# Designing a nanobody against an anti-sigma factor antagonist

The starting design is a 121-residue nanobody modelled against an anti-sigma factor antagonist from Dactylosporangium. All structures and binding outcomes here are predictions, with no experimental measurements behind them.

Target: MTSGQQPIRSSVRERTWRNVVNDETVWELTVHRDGRSARLATVGDLDLDSAPKLLTEVAGQLEAGVRELVIDLAGLVFIDSSGLGTLVGCWRRAQQAGATLIVANPGPDVSMTLEITGLDQILPIRHEKQTA

Starting design: QVQLVETGGGLVQPGGSLRLSCTASGFTVRRYMINWVRQAPGKGLEWLSSIRGRRAIKTYADSVKGRFTISRDNAKNTLYLQMNSLQPDDTAVYFCARGLVFGGRPIAQYWGQGTQVTVSS

Modelled complex:
Amino acid sequence: MTSGQQPIRSSVRERTWRNVVNDETVWELTVHRDGRSARLATVGDLDLDSAPKLLTEVAGQLEAGVRELVIDLAGLVFIDSSGLGTLVGCWRRAQQAGATLIVANPGPDVSMTLEITGLDQILPIRHEKQTA
Amino acid sequence: QVQLVETGGGLVQPGGSLRLSCTASGFTVRRYMINWVRQAPGKGLEWLSSIRGRRAIKTYADSVKGRFTISRDNAKNTLYLQMNSLQPDDTAVYFCARGLVFGGRPIAQYWGQGTQVTVSS
């Protein structure tokens, strides 16, 4: 490899955080970064305990130059007002940074909550083919 | 498909106890928020209790705190509602429902058919 200009390669990074209580994983956040894109996959609960980590990671990805964010809710089974506020907060930070952020794959329970609270009118929701 | 089936209803005298069961299929109860909800004759739906997630976090309506206990057996994919100190105004159809609670109201797409509890001498 020569110094100076080199071919740009896609860099793929993945990091996972978990909260484990009584040998049970309560929530998990996986951040998968590929160049200027990042996917933040949430599993379990998005509440007072887990929401700050999501916000911190979104902010960190934006600071690091990510401009296309996906918050993947496919594994999310519970969200409360703290979690809902954090999704909005993440979206607003992305807007302020000139980045796009979408909220992907909410399951039926979470989708109904987003609809009733009206947040589906504010947040860009997308359902992807490989949700299961 | 997602299915919830309640059993264990019946006639009980005032002051008595009863345990309801809710057996789930098509999903694992350990992962989700599951609720007990009742509907008394001529009344709307009343949320009673929830258990959620791997931590088994339990919540109760004020009207049943101290008398009702929610629990689950993950191996049987089943929830329970232990109801003690029953009174005539506990008479209702009791439903098990998978979904979230917002503003004290259950937001659920998946409901059982319900089981009748009648408290009467």
């Amino acid at each position: 490899m020569t110094s100076g200009q080199q071919p740009i390669r896609s860099s793929v990074r993945e990091r996972t955080w978990r909260n484990v209580v009584n040998d049970e994983t309560v929530w998990e956040l996986t951040v998968h970064r590929d160049g200027r894109s990042a996917r933040l996959a949430t599993v379990g609960d998005l509440d007072l305990d887990s929401a700050p980590k999501l916000l911190t990671e979104v902010a960190g990805q934006l600071e690091a130059g990510v401009r296309e964010l996906v918050i993947d809710l496919a594994g999310l089974v519970f969200i409360d007002s703290s979690g809902l506020g954090t999704l909005v907060g993440c979206w607003r930070r992305a807007q302020q940074a000139g980045a796009t952020l979408i909220v992907a794959n909410p399951g039926p329970d979470v989708s109904m909550t987003l609809e009733i609270t009206g947040l589906d009118q504010i947040l860009p929701i997308r359902h992807e083919k490989q949700t299961a | 498909q997602v299915q919830l089936v309640e059993t264990g209803g019946g006639l009980v005298q005032p002051g008595g106890s009863l345990r309801l069961s809710c057996t789930a299929s098509g999903f694992t109860v350990r992962r989700y928020m599951i609720n007990w909800v009742r509907q008394a004759p001529g009344k709307g739906l009343e949320w009673l209790s929830s258990i959620r997630g791997r931590r088994a976090i339990k919540t109760y309506a004020d009207s049943v705190k101290g008398r009702f206990t929610i629990s689950r057996d993950n191996a049987k994919n089943t929830l329970y509602l232990q109801m003690n100190s029953l009174q005539p105004d506990d008479t209702a159809v009791y439903f098990c429902a998978r979904g979230l609670v917002f503003g004290g109201r259950p937001i659920a797409q998946y409901w059982g058919q319900g089981t009748q509890v009648t408290v009467s001498s």

Numbering runs sequentially along each chain rather than by an antibody scheme, and mutations are always in the binder.

The binder meets the target's acidic side chains with arginines. Its R30 and R54 form salt bridges with target E24, R52 and R55 with target D45 and D47, and R98 with target D109. Binder M33, R52 and L100 gather around target F78, while Y32 rests on target V77. In CDR3, F102 lies against target L84 and T117, I107 against target M112 and I116, Q109 against target M112, and Y110 against target P108. This design is the first parent sequence, the best so far, from which each variant is made and against which it is judged.

Variant 1. The R30K+A108I+Q109H mutant should bind far less avidly than the parent sequence. Lysine keeps the charge that pairs with target E24, while isoleucine and histidine bring stiffer shapes beside target M112. Crowding is possible, but the variant cannot be placed reliably, so the cause is unresolved.

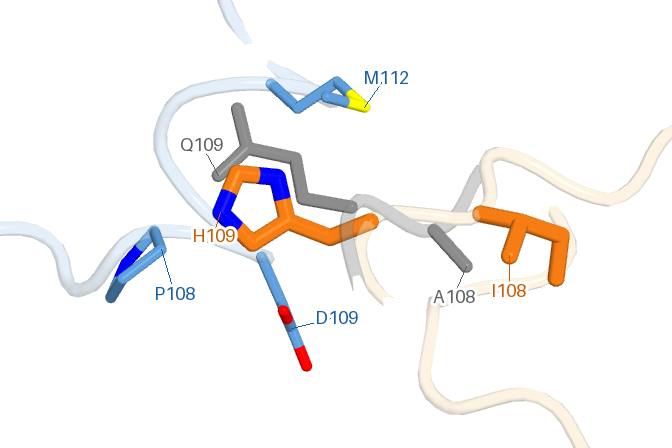
Q109H and A108I beside target P108, D109 and M112, with old side chains gray, new ones orange and target residues blue. Dashes in these pictures mark polar contacts in a single prediction; the text goes by what most predictions agree on, which may be fewer bonds.

Variant 2. With R31Y+R98Y+L100I, the binder is predicted to hold the target much more loosely. R31 only grazes the target, whereas R98 pairs with target D109 and L100 lies against target F78 and D109. No dependable binding mode emerges. Neutral tyrosine cannot replace the salt bridge, which may contribute.

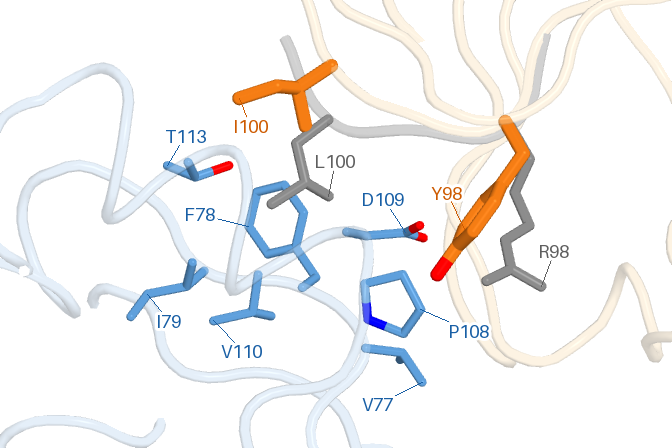
L100I and R98Y, overlaid on the parent pose, near target F78, I79 and D109.

Variant 3. Introducing R52A+R98N sharply decreases the predicted affinity. The mutations remove positive charges facing target D45, D47 and D109, and alanine is probably too short to cover target F78. Together these losses could explain why the binder finds no clear position.

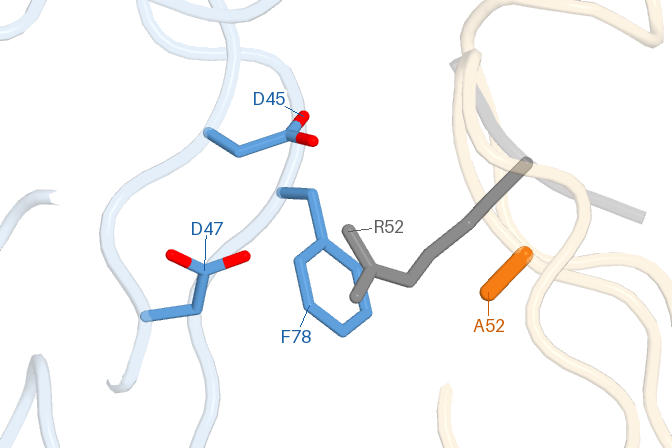
R52A beside target D45, D47 and F78.

Variant 4. Given R30S+Q109E, the expected binding is greatly diminished. Serine gives up the salt bridge to target E24, and glutamate puts a negative charge beside target M112, on a helix that is already acidic. Both plausibly worsen the charge match, though the new geometry is uncertain.

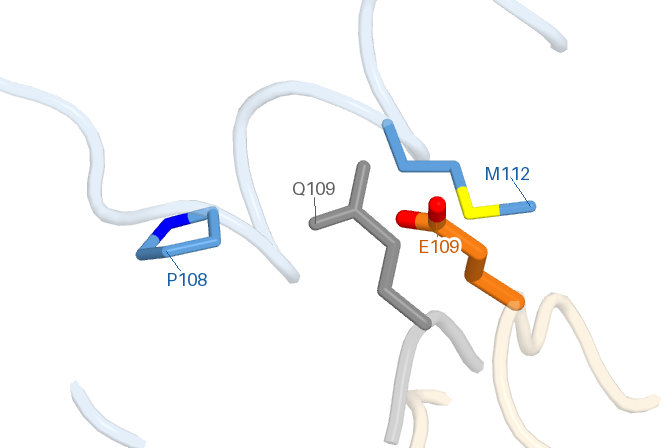
Q109E beside target P108 and M112.

Variant 5. After R52I+I107V+A108W, the modelled interface is far less stable. Isoleucine cannot pair with target D45 and D47, valine offers less surface to target M112 and I116, and tryptophan adds bulk where alanine only brushed M112. No trustworthy arrangement is found, and these effects cannot be separated.

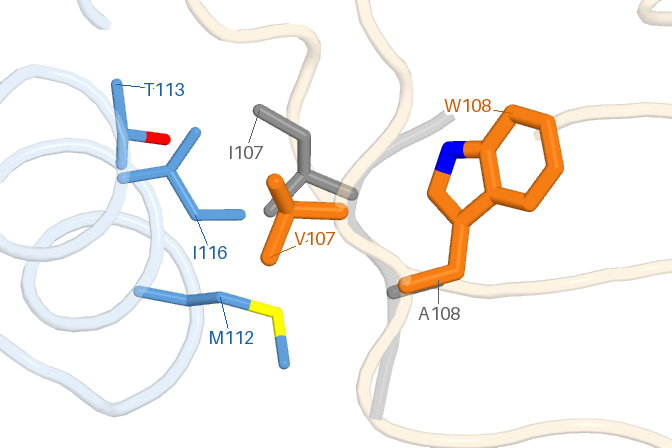
I107V and A108W, overlaid on the parent pose, near target M112, T113 and I116.

Variant 6. The M33P+L100N+F102L mutant should bind more avidly than the parent sequence. P33 and N100 both retain contact with target F78. N100 gives up leucine's packing on target D109 but makes hydrogen bonds to target T113 and the backbone of I79, which a hydrocarbon side chain cannot do. L102 stays on target L84 and trades T117 for D80. The hydrogen bonds are an attractive explanation, although no mutation is tested alone. All three are carried forward in the new parent sequence.

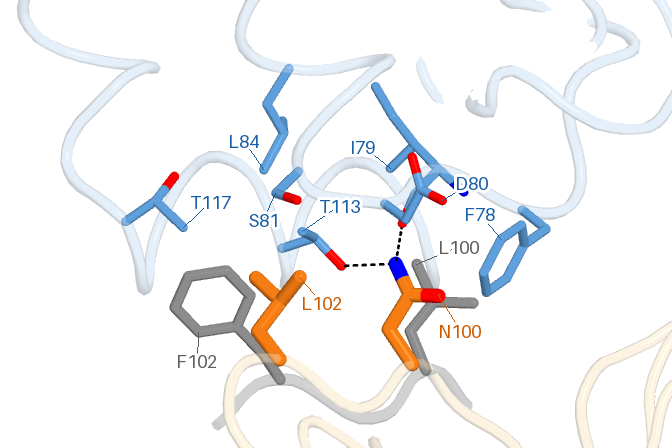
L100N and F102L among target F78, I79, D80, L84, T113 and T117.

Variant 7. With R52S+R55Y+R98K, the binder is predicted to attach much more loosely. Serine cannot maintain the salt bridges to target D45 and D47. Tyrosine replaces an arginine that now rests on target V26, and lysine shortens the partner of target D109. The new contacts cannot be assigned reliably.

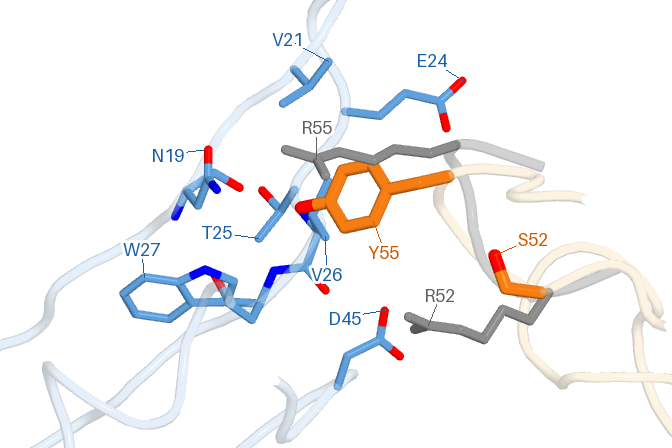
R55Y and R52S, overlaid on the parent pose, near target V21, E24, V26 and D45.

Variant 8. Introducing N100Y+I107L greatly decreases the computed affinity. Y100 lies against target I79 but loses asparagine's hydrogen bonds and its contact with target F78. L107 keeps target I116 and loses M112. Binder L102 also comes away from target D80 and L84, suggesting that the new shapes displace the loop.

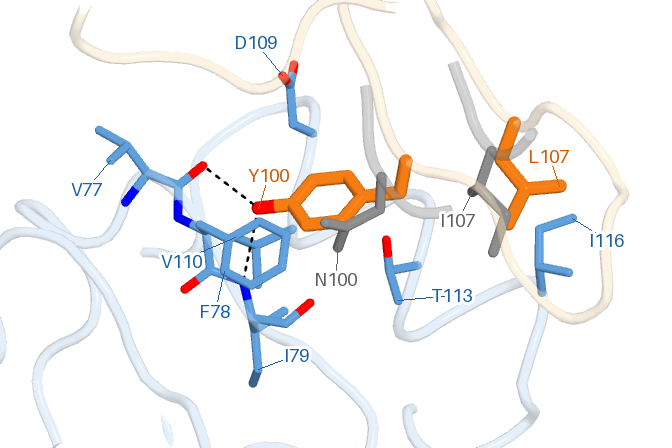
N100Y and I107L near target F78, I79, T113 and I116.

Variant 9. Given R98N+L102K, much weaker binding is expected. Asparagine removes the charge facing target D109, and lysine replaces the leucine on target D80 and L84. Although lysine might pair with D80, it is a poor partner for L84, and no convincing complex results.

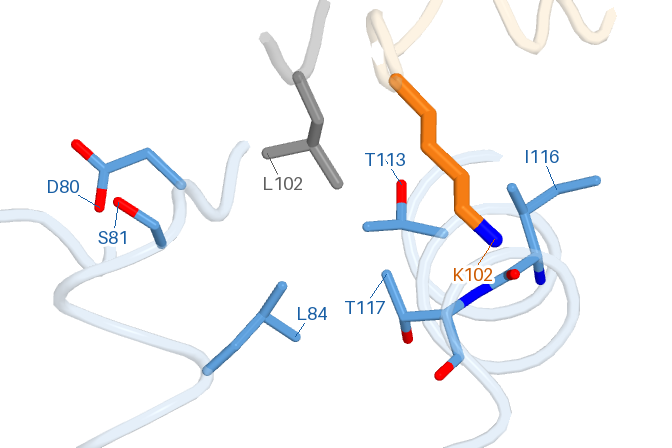
L102K, overlaid on the parent pose, near target D80, S81 and L84.

Variant 10. The interface after R98N+Q109L is predicted to be far less stable. Leucine could in principle suit target M112, where glutamine packs, so losing the salt bridge to target D109 seems the likelier cause. The binder's placement is too uncertain to confirm this.

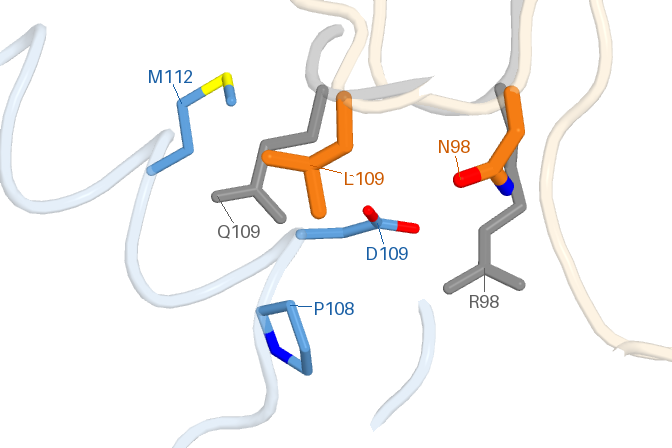
Q109L and R98N beside target P108, D109 and M112.

Variant 11. The R30Y+R98K+R105Y mutant should bind far less avidly than the parent sequence. Neither tyrosine makes a lasting contact, so R30's salt bridge to target E24 and R105's light touch on target I116 disappear. K98 still pairs with target D109, and binder R55 gains a salt bridge to target D47. The loss at E24 may outweigh that gain.

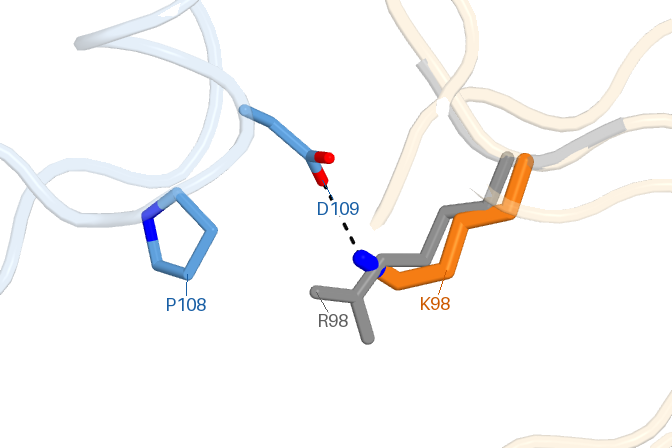
R98K beside target P108 and D109.

Variant 12. With L102N+A108V+Q109I, the modelled binding is much looser. N102 merely skims target S81, L84 and T117, where leucine packed against D80 and L84. V108 has no persistent partner, and I109 shifts from target M112 to P108 and D109. Reduced hydrophobic packing may be responsible, despite new contacts from binder Y32 to target D109 and binder I107 to target T113.

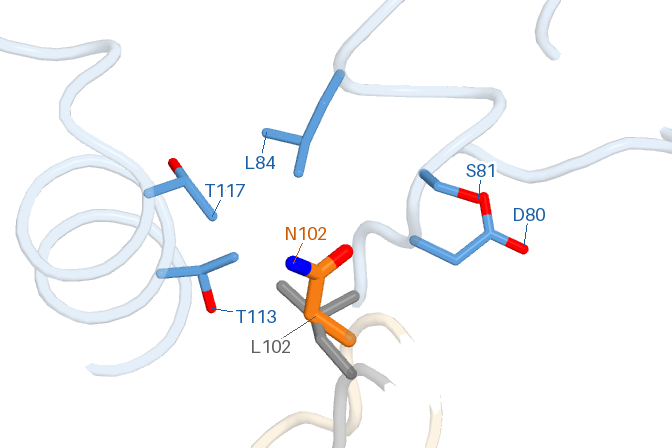
L102N near target D80, S81, L84 and T117.

Variant 13. Introducing N100L+Q109W steeply lowers the predicted affinity. Restoring leucine removes the amide that bonds to target I79 and T113, while tryptophan puts a large ring beside target M112. The complex is poorly defined. Since the starting design accommodates L100, tryptophan or the combination may be involved.

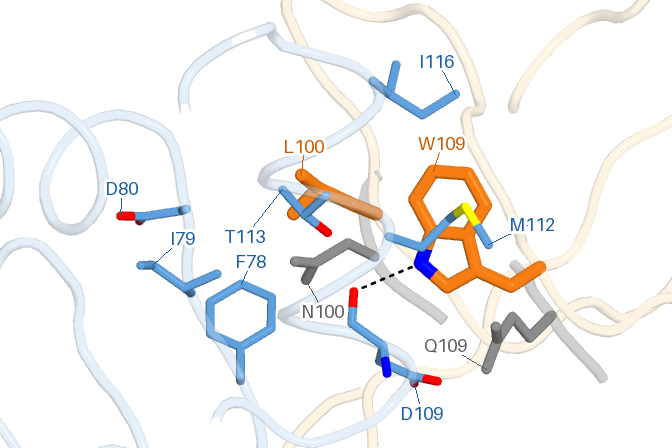
N100L and Q109W near target F78, I79, M112 and T113.

Variant 14. Given P33M+R52F+Q109D, the expected binding is severely diminished. The binder sits differently: M33 leaves target F78 for V43, and F52 lies on target T25, W27, E28 and V43. Binder D109 loses touch with target M112. Removing R52's salt bridges may release the original orientation, and the new packing apparently does not compensate.

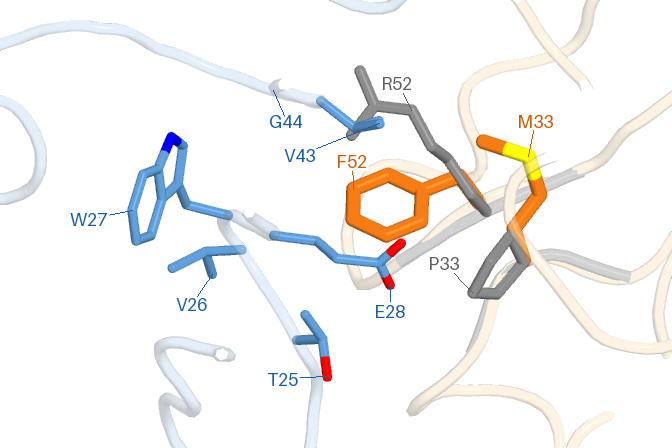
R52F and P33M near target T25, W27, E28 and V43, with the parent binder overlaid on the new pose.

Variant 15. After R55K+R98F+N100H, the computed interface is far less stable. Lysine replaces the arginine on target V26, phenylalanine cannot form a salt bridge with target D109, and histidine may not reproduce asparagine's hydrogen bonds to target I79 and T113. Without a reliable structure, their contributions remain unclear.

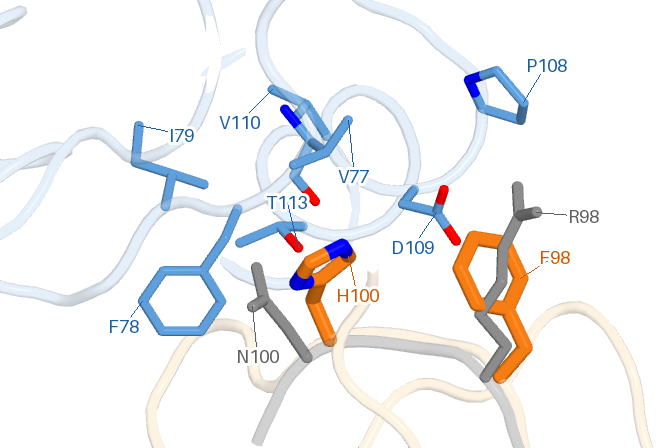
N100H and R98F, overlaid on the parent pose, near target F78, I79, D109 and T113.

Variant 16. The R52K+R98K mutant should bind far less avidly than the parent sequence. Both charges survive, yet no settled binding mode appears. Because K98 can reach target D109 in variant 11, suspicion falls more on position 52, where arginine's broad, flat guanidinium group may be needed to span target D45 and D47 beside F78.

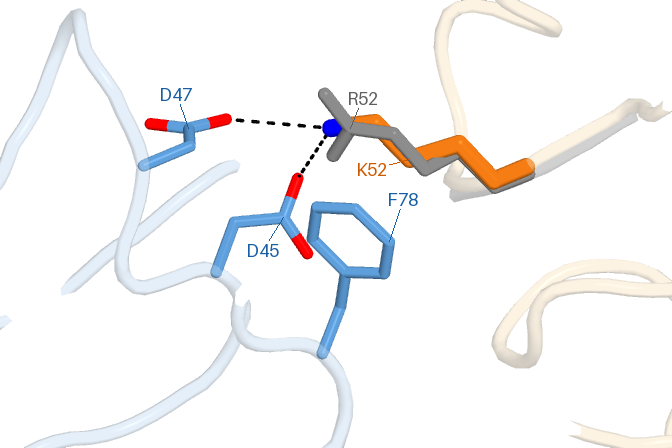
R52K beside target D45, D47 and F78.

Variant 17. With R55S+Q109R, the binder is predicted to hold the target more tightly. S55 preserves the contact with target V26. R109 still lies along target M112 and adds a hydrogen bond to the backbone of target P108 and a salt bridge to E115. Arginine's length and charge plausibly suit this helix, though serine may also contribute. Both mutations join the parent sequence.

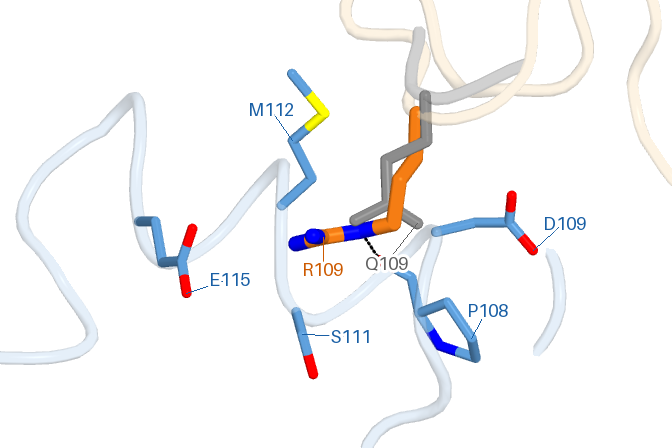
Q109R beside target P108, M112 and E115.

Variant 18. Introducing R31Y+G99Q greatly decreases the predicted affinity. Y31 grazes target V77 just as arginine does, while Q99 loses glycine's slight contact with target D109. Binder R109 also loses its hydrogen bond to target P108. These small changes do not fully explain the result, but replacing a flexible glycine may distort CDR3.

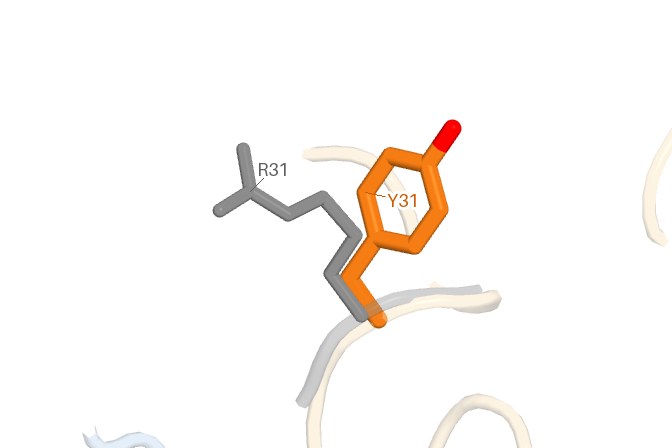
R31Y, with no target residue near enough to be drawn.

The best design overall is variant 17, which carries M33P+R55S+N100 from the L100N mutation, together with F102L+Q109R. Its interface is modelled with confidence, and it is predicted to bind far better than the starting design.

Final design: QVQLVETGGGLVQPGGSLRLSCTASGFTVRRYPINWVRQAPGKGLEWLSSIRGRSAIKTYADSVKGRFTISRDNAKNTLYLQMNSLQPDDTAVYFCARGNVLGGRPIARYWGQGTQVTVSS

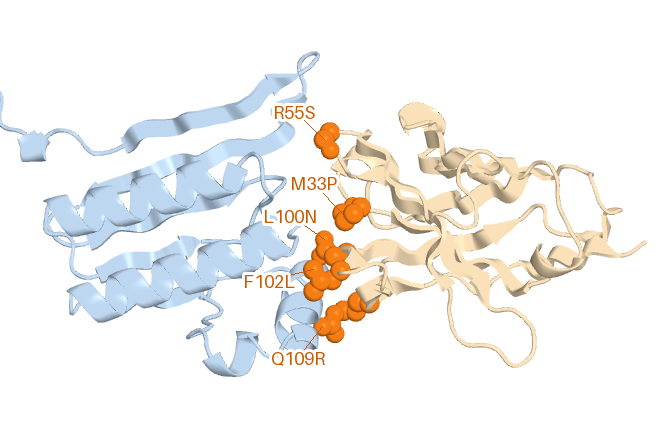
The final complex, with the target pale blue, the binder pale orange and side chains that differ from the start as orange spheres.

The predictions favor a binder that meets this target's acidic residues with arginine: R30 and R54 at target E24, R52 at D45 and D47, R98 at D109, and R109 at E115. They also favor a compact amide at binder position 100 for hydrogen bonds to target I79 and T113. Packing completes the interface, with binder Y32 and P33 around target V77 and F78, L102 on target L84, I107 on target M112 and I116, and Y110 on target P108. A small serine suffices at binder position 55.

Because every variant combines mutations, the cautions are inferences. The predictions disfavor replacing binder R30, R52 or R98, even with lysine, and placing rings at position 100, polar side chains at 102 or acids at 109. They also favor keeping binder G99 and A108 small.